How does a binder hold a surface where oily side chains lie among charged ones? Covering the oily ones pays, but burying a charge costs unless it finds a partner. That is the problem posed here by the host attachment protein of a Saprospiraceae bacterium, and the binder is a nanobody with three recognition loops, CDR1 to CDR3. All structures and outcomes are computer predictions, not measurements.

Target: MEKKAGVWIDKKKAQLVTFSGENVNIKILESGIETFHPKGGTRSKDVFGPVITVKEKTYLEKEKRQHKKFFEEIFTAIKSMDYLVIMGPALMKKELAKFIDNVNGPKPELLDVQSADSMTENQIVAEIKKAFRHF

Starting design: QVQLQESGGGLVQPGGSLRLSCAASGRIPKDSRYSWFRQAPGKEREFVATALKKPGKGFYADSVQGRFTVSRDNAKNTVYLQMNSLKPEDTAVYYCAIRDLLNDDPDYTYWGQGTQVTVSS

The two are predicted to dock like this:
């Protein structure tokens, strides 16, 4: 039987559901992505100074590395699956889909990308089962 | 704007076969996914099959698995649905749909007008 995976994702976490026959596995990965708060700089008078610019650039580079690391962890957990659906409330679902589309080599086939607000673990499993049954 | 034209529907006896075609034209999304859906009278539209990027691969609803085969001719921007071992419950209007999962809002799906398939003695 072909192996199916679903991923619910936002900026803070991914909830991975994998199916192998009757077996269901659920895994939660924290993103580790830090949120930059522009007002939280050093001094307000130095907002346009080189120190503020350097801190912002360093934060943005760190955030890019954190996004890539997060997607790589997700992919490692699902790379052996045959089919994939992705869900989420915001842009992370599309960013993950683009990341997976750019992977070379063996990977699951992406069937759908769906909007989904935060849900309980049981609700996520049910929604992913529904996506694979095509109601 | 994308235009879809289905063809190949008709009347067939139980156990028979039909081949549906869906030709796409216009501004076809870069990473288009072609799917087949169907709708019987008084019922909600249901998924039938999706042509996958992997050559010779399709994803199928359980009700048609093993009887239907989806394929794609990229040169003609055409997707096909080979329907074998047809049953009366396969009677429906069959629709072709295109969706771009990566570049457009996933809520935008373009639909054809449909082609009638009737399986009856």

Numbering is sequential along each chain, not an antibody scheme. Residues belong to the binder unless marked as the target's. Each round alters the working design, the best so far.

## Round 1: CDR3

Problem: Does p.Arg99Asp + p.Leu101Ser + p.Pro106Leu tighten or loosen the modelled complex?

Solution: It loosens it, leaving no reliable pose. Arg99 pairs with target Asp112, which aspartate would likely repel, and serine probably cannot match Leu101's packing on target Leu110. Pro106 has no steady contact.

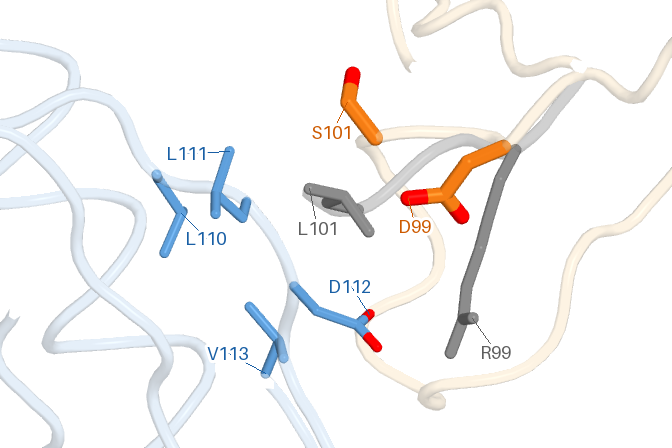
p.Arg99Asp + p.Leu101Ser overlaid on the earlier pose near target Leu110 and Asp112, with old side chains gray, new ones orange and the target blue. Each close-up shows one of several predicted models, with close polar atoms joined by dashes; the description keeps to bonds found in a majority of the models.

## Round 2: CDR1 and CDR2

Problem: Would p.Arg33Thr + p.Gly58Phe hurt the binder's grip?

Solution: Yes, predicted binding weakens, and placement becomes uncertain. Arg33 forms a salt bridge with target Glu109 and a hydrogen bond to target Leu110's backbone; threonine is short and uncharged. Gly58 only grazes target Tyr83, and phenylalanine's effect there cannot be separated.

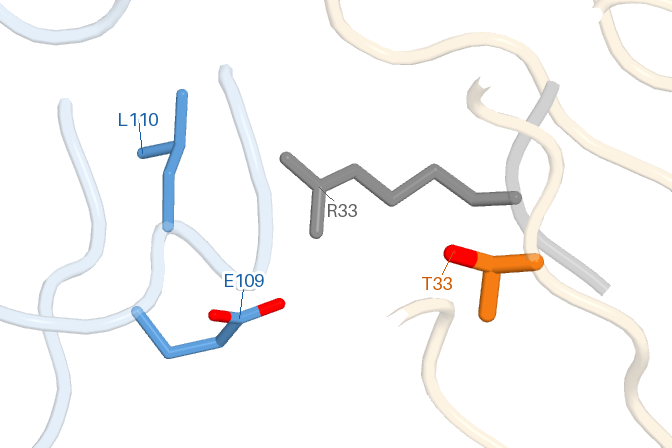
p.Arg33Thr near target Glu109 and Leu110.

## Round 3: CDR3

Problem: Does p.Leu101His + p.Leu102Glu leave affinity intact?

Solution: No, predicted affinity drops, with no dependable pose. Leu101 rests on target Leu110 and Asp112, and Leu102 on target Ala97 and Asp101. Both replacements add polarity, and glutamate may repel the nearby acid.

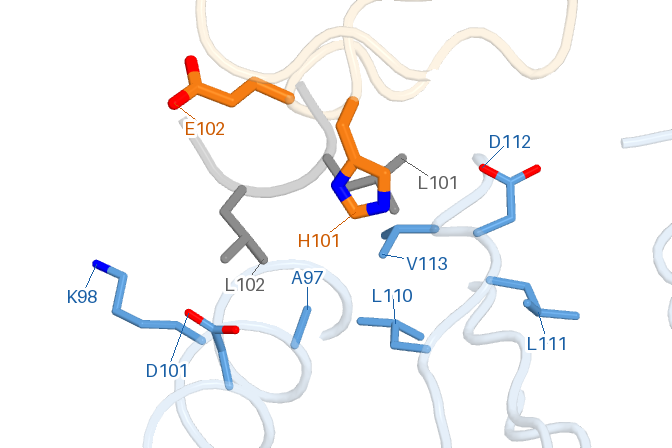
p.Leu101His + p.Leu102Glu near target Ala97, Asp101 and Leu110.

## Round 4: CDR2 and CDR3

Problem: Is p.Lys53Gln + p.Lys57Tyr + p.Asn103Phe an improvement?

Solution: No, it is a predicted step backward, without a settled pose. Glutamine cannot keep Lys53's salt bridge to target Asp101, a possible cause. Lys57 and Asn103 have no steady contacts to lose.

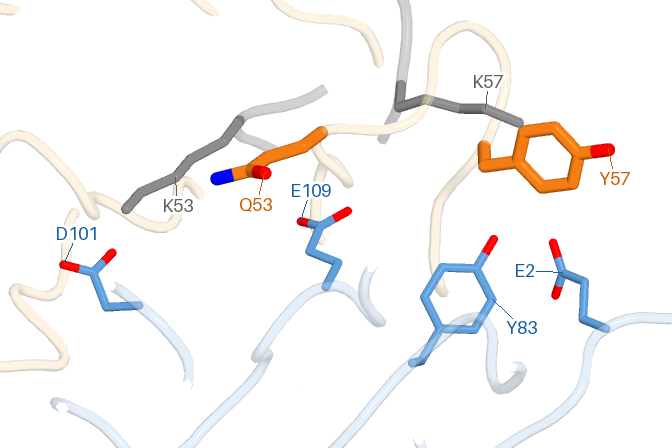
p.Lys53Gln + p.Lys57Tyr near target Tyr83, Asp101 and Glu109.

## Round 5: CDR3

Problem: Does p.Leu102Gln tighten or loosen the modelled complex?

Solution: It loosens it, and the pose is again uncertain. This lone replacement suggests that, at this stage, the target helix bearing Ala97 and Asp101 prefers nonpolar packing to an amide.

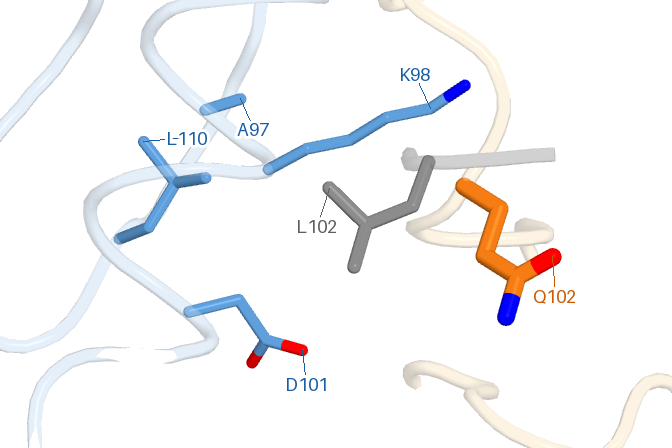
p.Leu102Gln overlaid on the earlier pose near target Ala97 and Asp101.

## Round 6: CDR2 and CDR3

Problem: Would p.Leu52Pro + p.Arg99Pro + p.Asp105Glu hurt the grip?

Solution: Yes, predicted binding weakens and no convincing pose emerges. Leu52 lies against target Tyr83 and Glu109, and Arg99 pairs with target Asp112; prolines shorten both and may distort the loops. Asp105 merely brushes target Lys94.

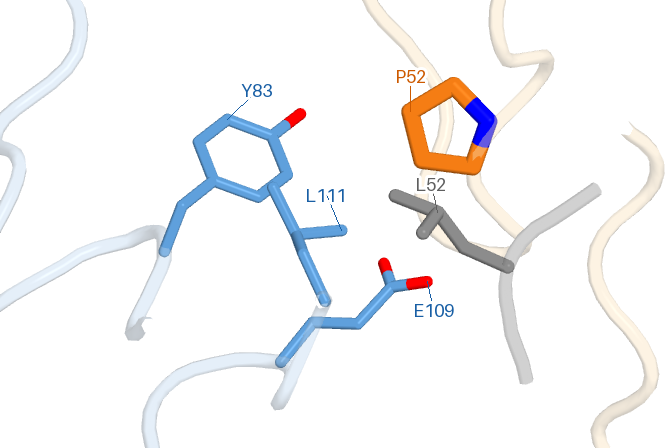
p.Leu52Pro near target Tyr83, Glu109 and Leu111.

## Round 7: CDR1 and CDR2

Problem: Does p.Lys30Arg + p.Asp31Leu + p.Gly58Ile leave affinity intact?

Solution: Predicted affinity actually rises sharply, and this becomes the working design. Arg30 forms a salt bridge with target Asp101, where lysine had no steady contact. Leu31 packs on target Ala97 and Asp101, removing an acid that faced an acid. Ile58 only grazes the target. The pose shifts: Lys54 gains contact with target Tyr83, while Lys53 loses its salt bridge. The replacements share the credit.

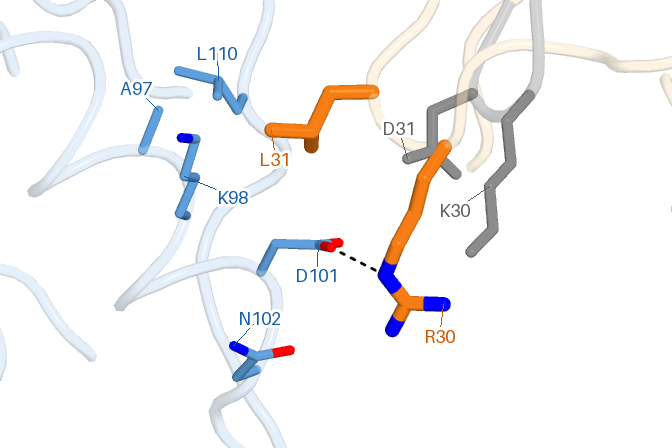
p.Lys30Arg + p.Asp31Leu near target Ala97 and Asp101.

## Round 8: CDR2

Problem: Is p.Ile58Thr an improvement?

Solution: No, it is a large predicted step backward. Threonine loses isoleucine's light touches on target Glu2, Lys4 and Phe132, which hardly explain so much. Lys54 also loses a salt bridge to target Asp82, so isoleucine may help position the loop.

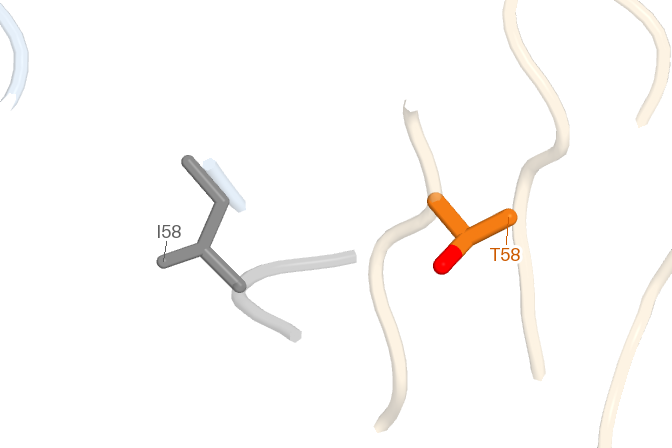
p.Ile58Thr, with the old binder overlaid on the new pose and no target residue close enough to draw.

## Round 9: CDR2

Problem: Does p.Lys53Met + p.Phe59Val tighten or loosen the modelled complex?

Solution: It loosens it greatly. Met53 keeps lysine's contacts with target Glu109, but Val59 loses the ring's packing on target Tyr83, Leu111 and Phe135. Uncovering that hydrophobic patch is the likelier cause.

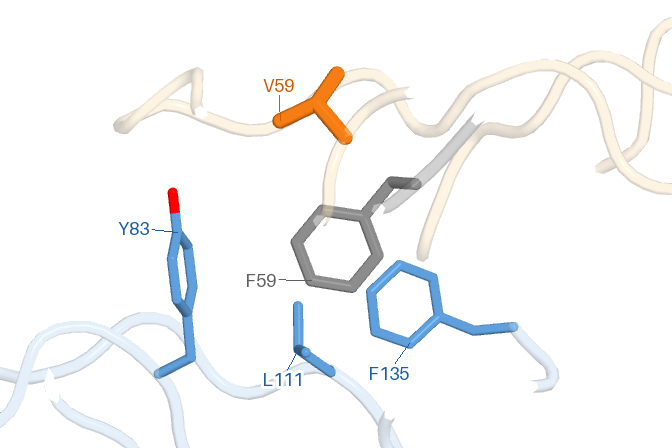
p.Phe59Val near target Tyr83, Leu111 and Phe135.

## Round 10: CDR1

Problem: Would p.Arg30Lys + p.Leu31Asn hurt the grip?

Solution: Yes, predicted binding weakens greatly. Lys30 loses the salt bridge to target Asp101, and Asn31 gives up leucine's packing on that helix. Positive charge alone seems insufficient at position 30, though either replacement could dominate.

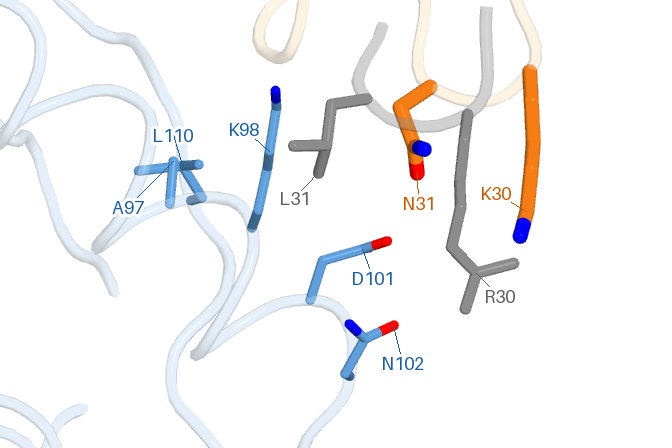
p.Arg30Lys + p.Leu31Asn near target Ala97 and Asp101.

## Round 11: CDR2 and CDR3

Problem: Does p.Leu52Phe + p.Leu101Phe leave affinity intact?

Solution: Predicted affinity increases, and both replacements are kept. Phe52 retains target Glu109 and Leu111 and adds target Phe135. Phe101 extends from target Leu110 and Leu111 to Asp112 and Val113. The broader rings plausibly bury more surface.

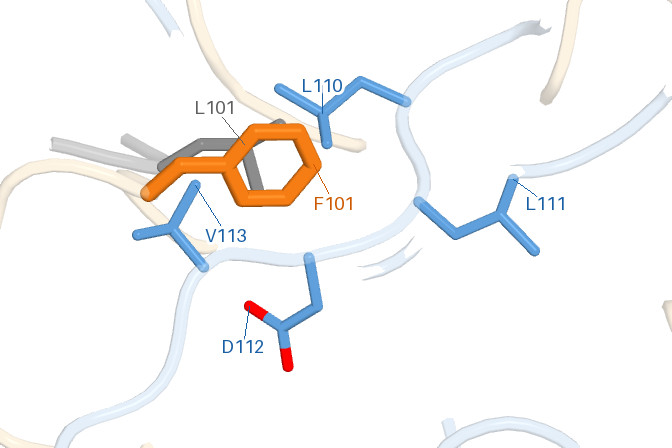
p.Leu101Phe near target Leu110 to Val113.

## Round 12: CDR3

Problem: Is p.Asp107Gly an improvement?

Solution: Yes, a predicted improvement, and it joins the working design. Neither residue touches the target steadily, so contacts do not explain it. Loop flexibility or the removal of a negative charge may matter.

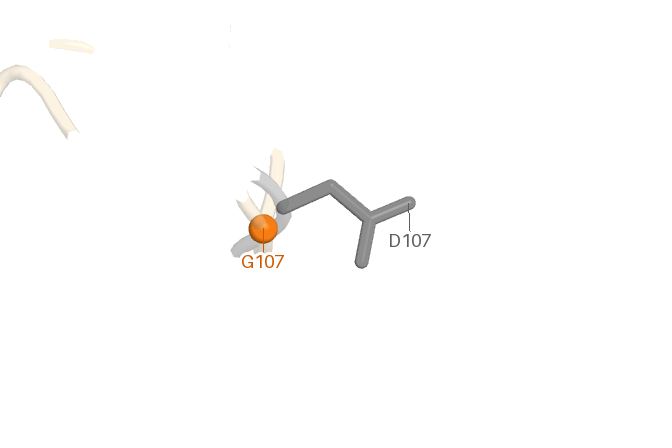
p.Asp107Gly, with no target residue close enough to draw.

## Round 13: CDR1

Problem: Does p.Arg33Glu tighten or loosen the modelled complex?

Solution: It loosens it severely, leaving no trustworthy pose. Arg33 now pairs with target Asp112, hydrogen-bonds to target Leu111's backbone and lies on target Phe135. Glutamate presumably turns attraction into repulsion.

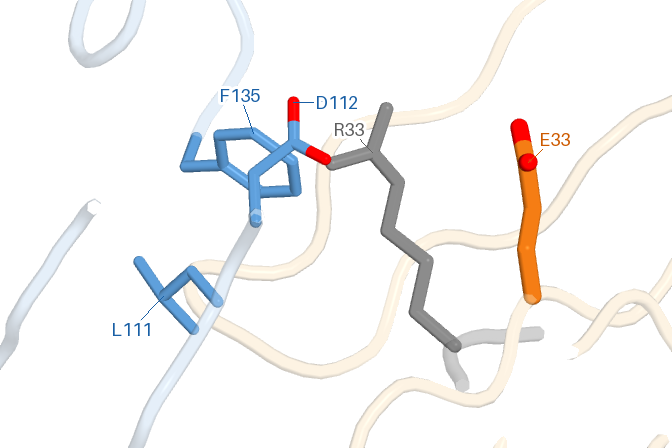
p.Arg33Glu near target Leu111, Asp112 and Phe135.

## Round 14: all three loops

Problem: Would p.Leu31Arg + p.Lys53Ile + p.Leu102Phe hurt the grip?

Solution: Yes, predicted binding weakens greatly. Arg31 trades leucine's helix packing for a salt bridge to target Asp101, and Ile53 loses target Glu109. Phe102 leaves target Lys94 for Ala97, Asp101 and Leu110. The pose shifts, and the new contacts apparently cannot repay the lost ones.

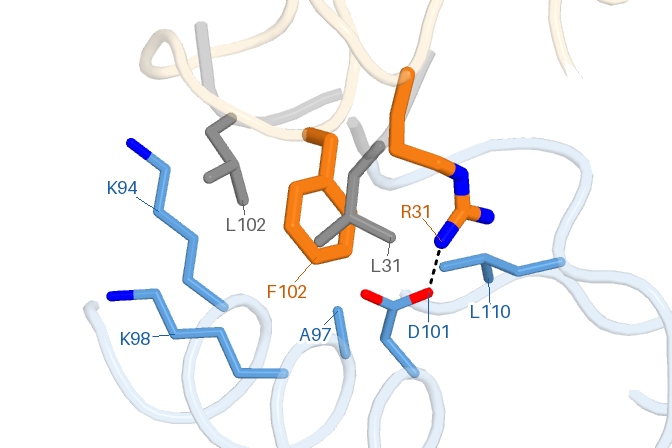
p.Leu31Arg + p.Leu102Phe near target Lys94, Ala97 and Asp101.

## Round 15: CDR1 and CDR3

Problem: Does p.Arg30Asn + p.Asp104Glu leave affinity intact?

Solution: No, predicted affinity drops. Glu104 keeps aspartate's salt bridges to target Lys93 and Lys94 and adds a hydrogen bond to target Ser115. Asn30 is the likelier cause, offering target Asp101 only a hydrogen bond in place of packing and charge pairing.

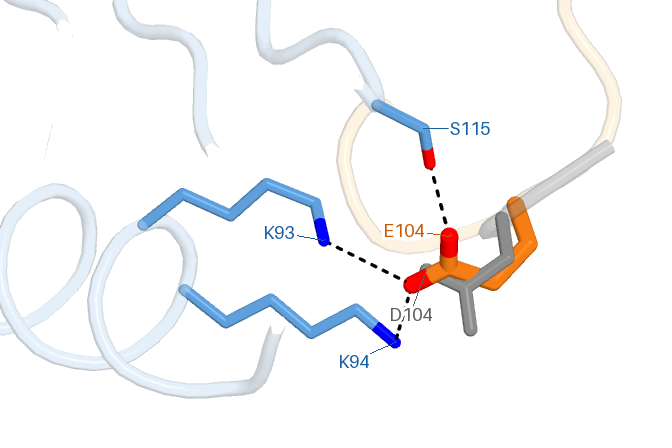
p.Asp104Glu near target Lys93, Lys94 and Ser115.

## Round 16: CDR2

Problem: Is p.Gly56Met an improvement?

Solution: No, it is predicted to be about on par, and glycine stays. Methionine packs on target Glu2 and Tyr83, which glycine only skims, but Ile58 loses its contact with that tyrosine. The changes may cancel.

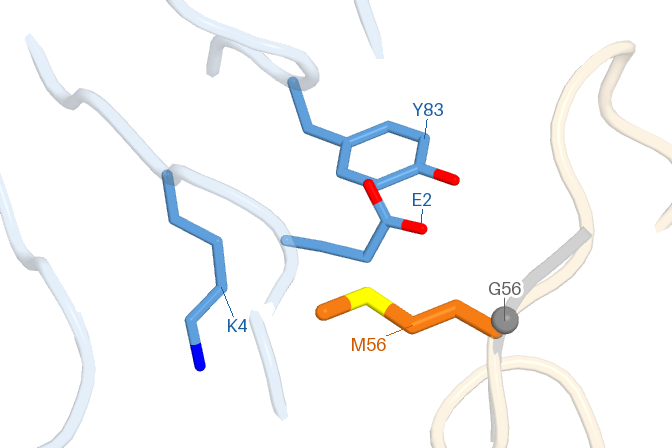
p.Gly56Met near target Glu2 and Tyr83.

## Round 17: CDR3

Problem: Does p.Phe101Val tighten or loosen the modelled complex?

Solution: It loosens it. Valine still touches target Asp112 and Val113 but no longer reaches target Leu110 and Leu111. This lone replacement suggests that size matters here as well as oiliness.

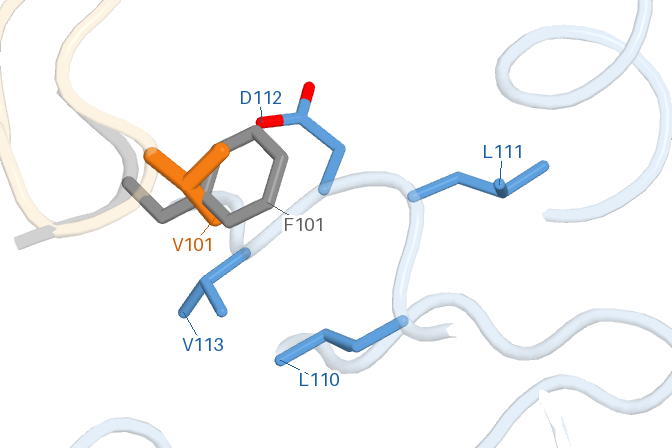
p.Phe101Val near target Leu110 to Val113.

## Round 18: CDR2 and CDR3

Problem: Would p.Phe52His + p.Phe59Tyr + p.Phe101Met hurt the grip?

Solution: Yes, predicted binding weakens greatly. His52 scarcely touches target Glu109, while Tyr59 hydrogen-bonds to it but loses target Phe135. All three positions stop packing on target Leu111, suggesting that a new polar bond cannot replace its hydrophobic cover.

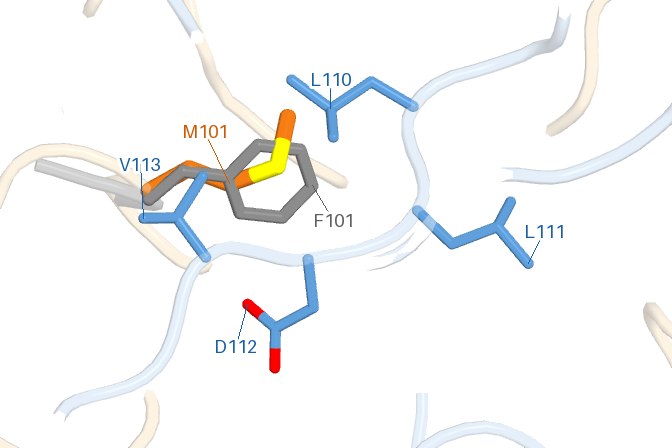
p.Phe101Met near target Leu110 to Val113.

## What the target asks of a binder

The best design comes from round 12 and carries p.Lys30Arg + p.Asp31Leu + p.Leu52Phe + p.Gly58Ile + p.Leu101Phe + p.Asp107Gly. Its interface is modelled with confidence, and its predicted binding far exceeds the starting design's.

Final design: QVQLQESGGGLVQPGGSLRLSCAASGRIPRLSRYSWFRQAPGKEREFVATAFKKPGKIFYADSVQGRFTVSRDNAKNTVYLQMNSLKPEDTAVYYCAIRDFLNDDPGYTYWGQGTQVTVSS

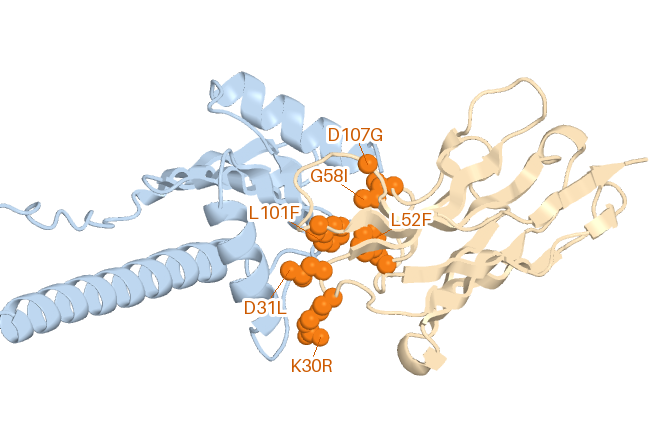
The whole final complex, target pale blue and binder pale orange, with side chains that differ from the start as orange spheres.

The predictions favor large hydrophobic side chains over the target's Tyr83, Leu110, Leu111 and Phe135: phenylalanines at binder positions 52, 59 and 101, supported by Ile58. Against the target helix they favor Leu31 and Leu102, and away from the contacts, Gly107.

Around this core they favor matched charges: Arg30 for target Asp101, Arg33 and Arg99 for target Asp112, Lys54 for target Asp82, and an acid at 104 for target Lys93 and Lys94. The clearest evidence concerns positions 33, 58, 101, 102 and 107, each changed alone. The predictions argue against acids facing the target's acids, and against smaller or more polar side chains where the binder packs.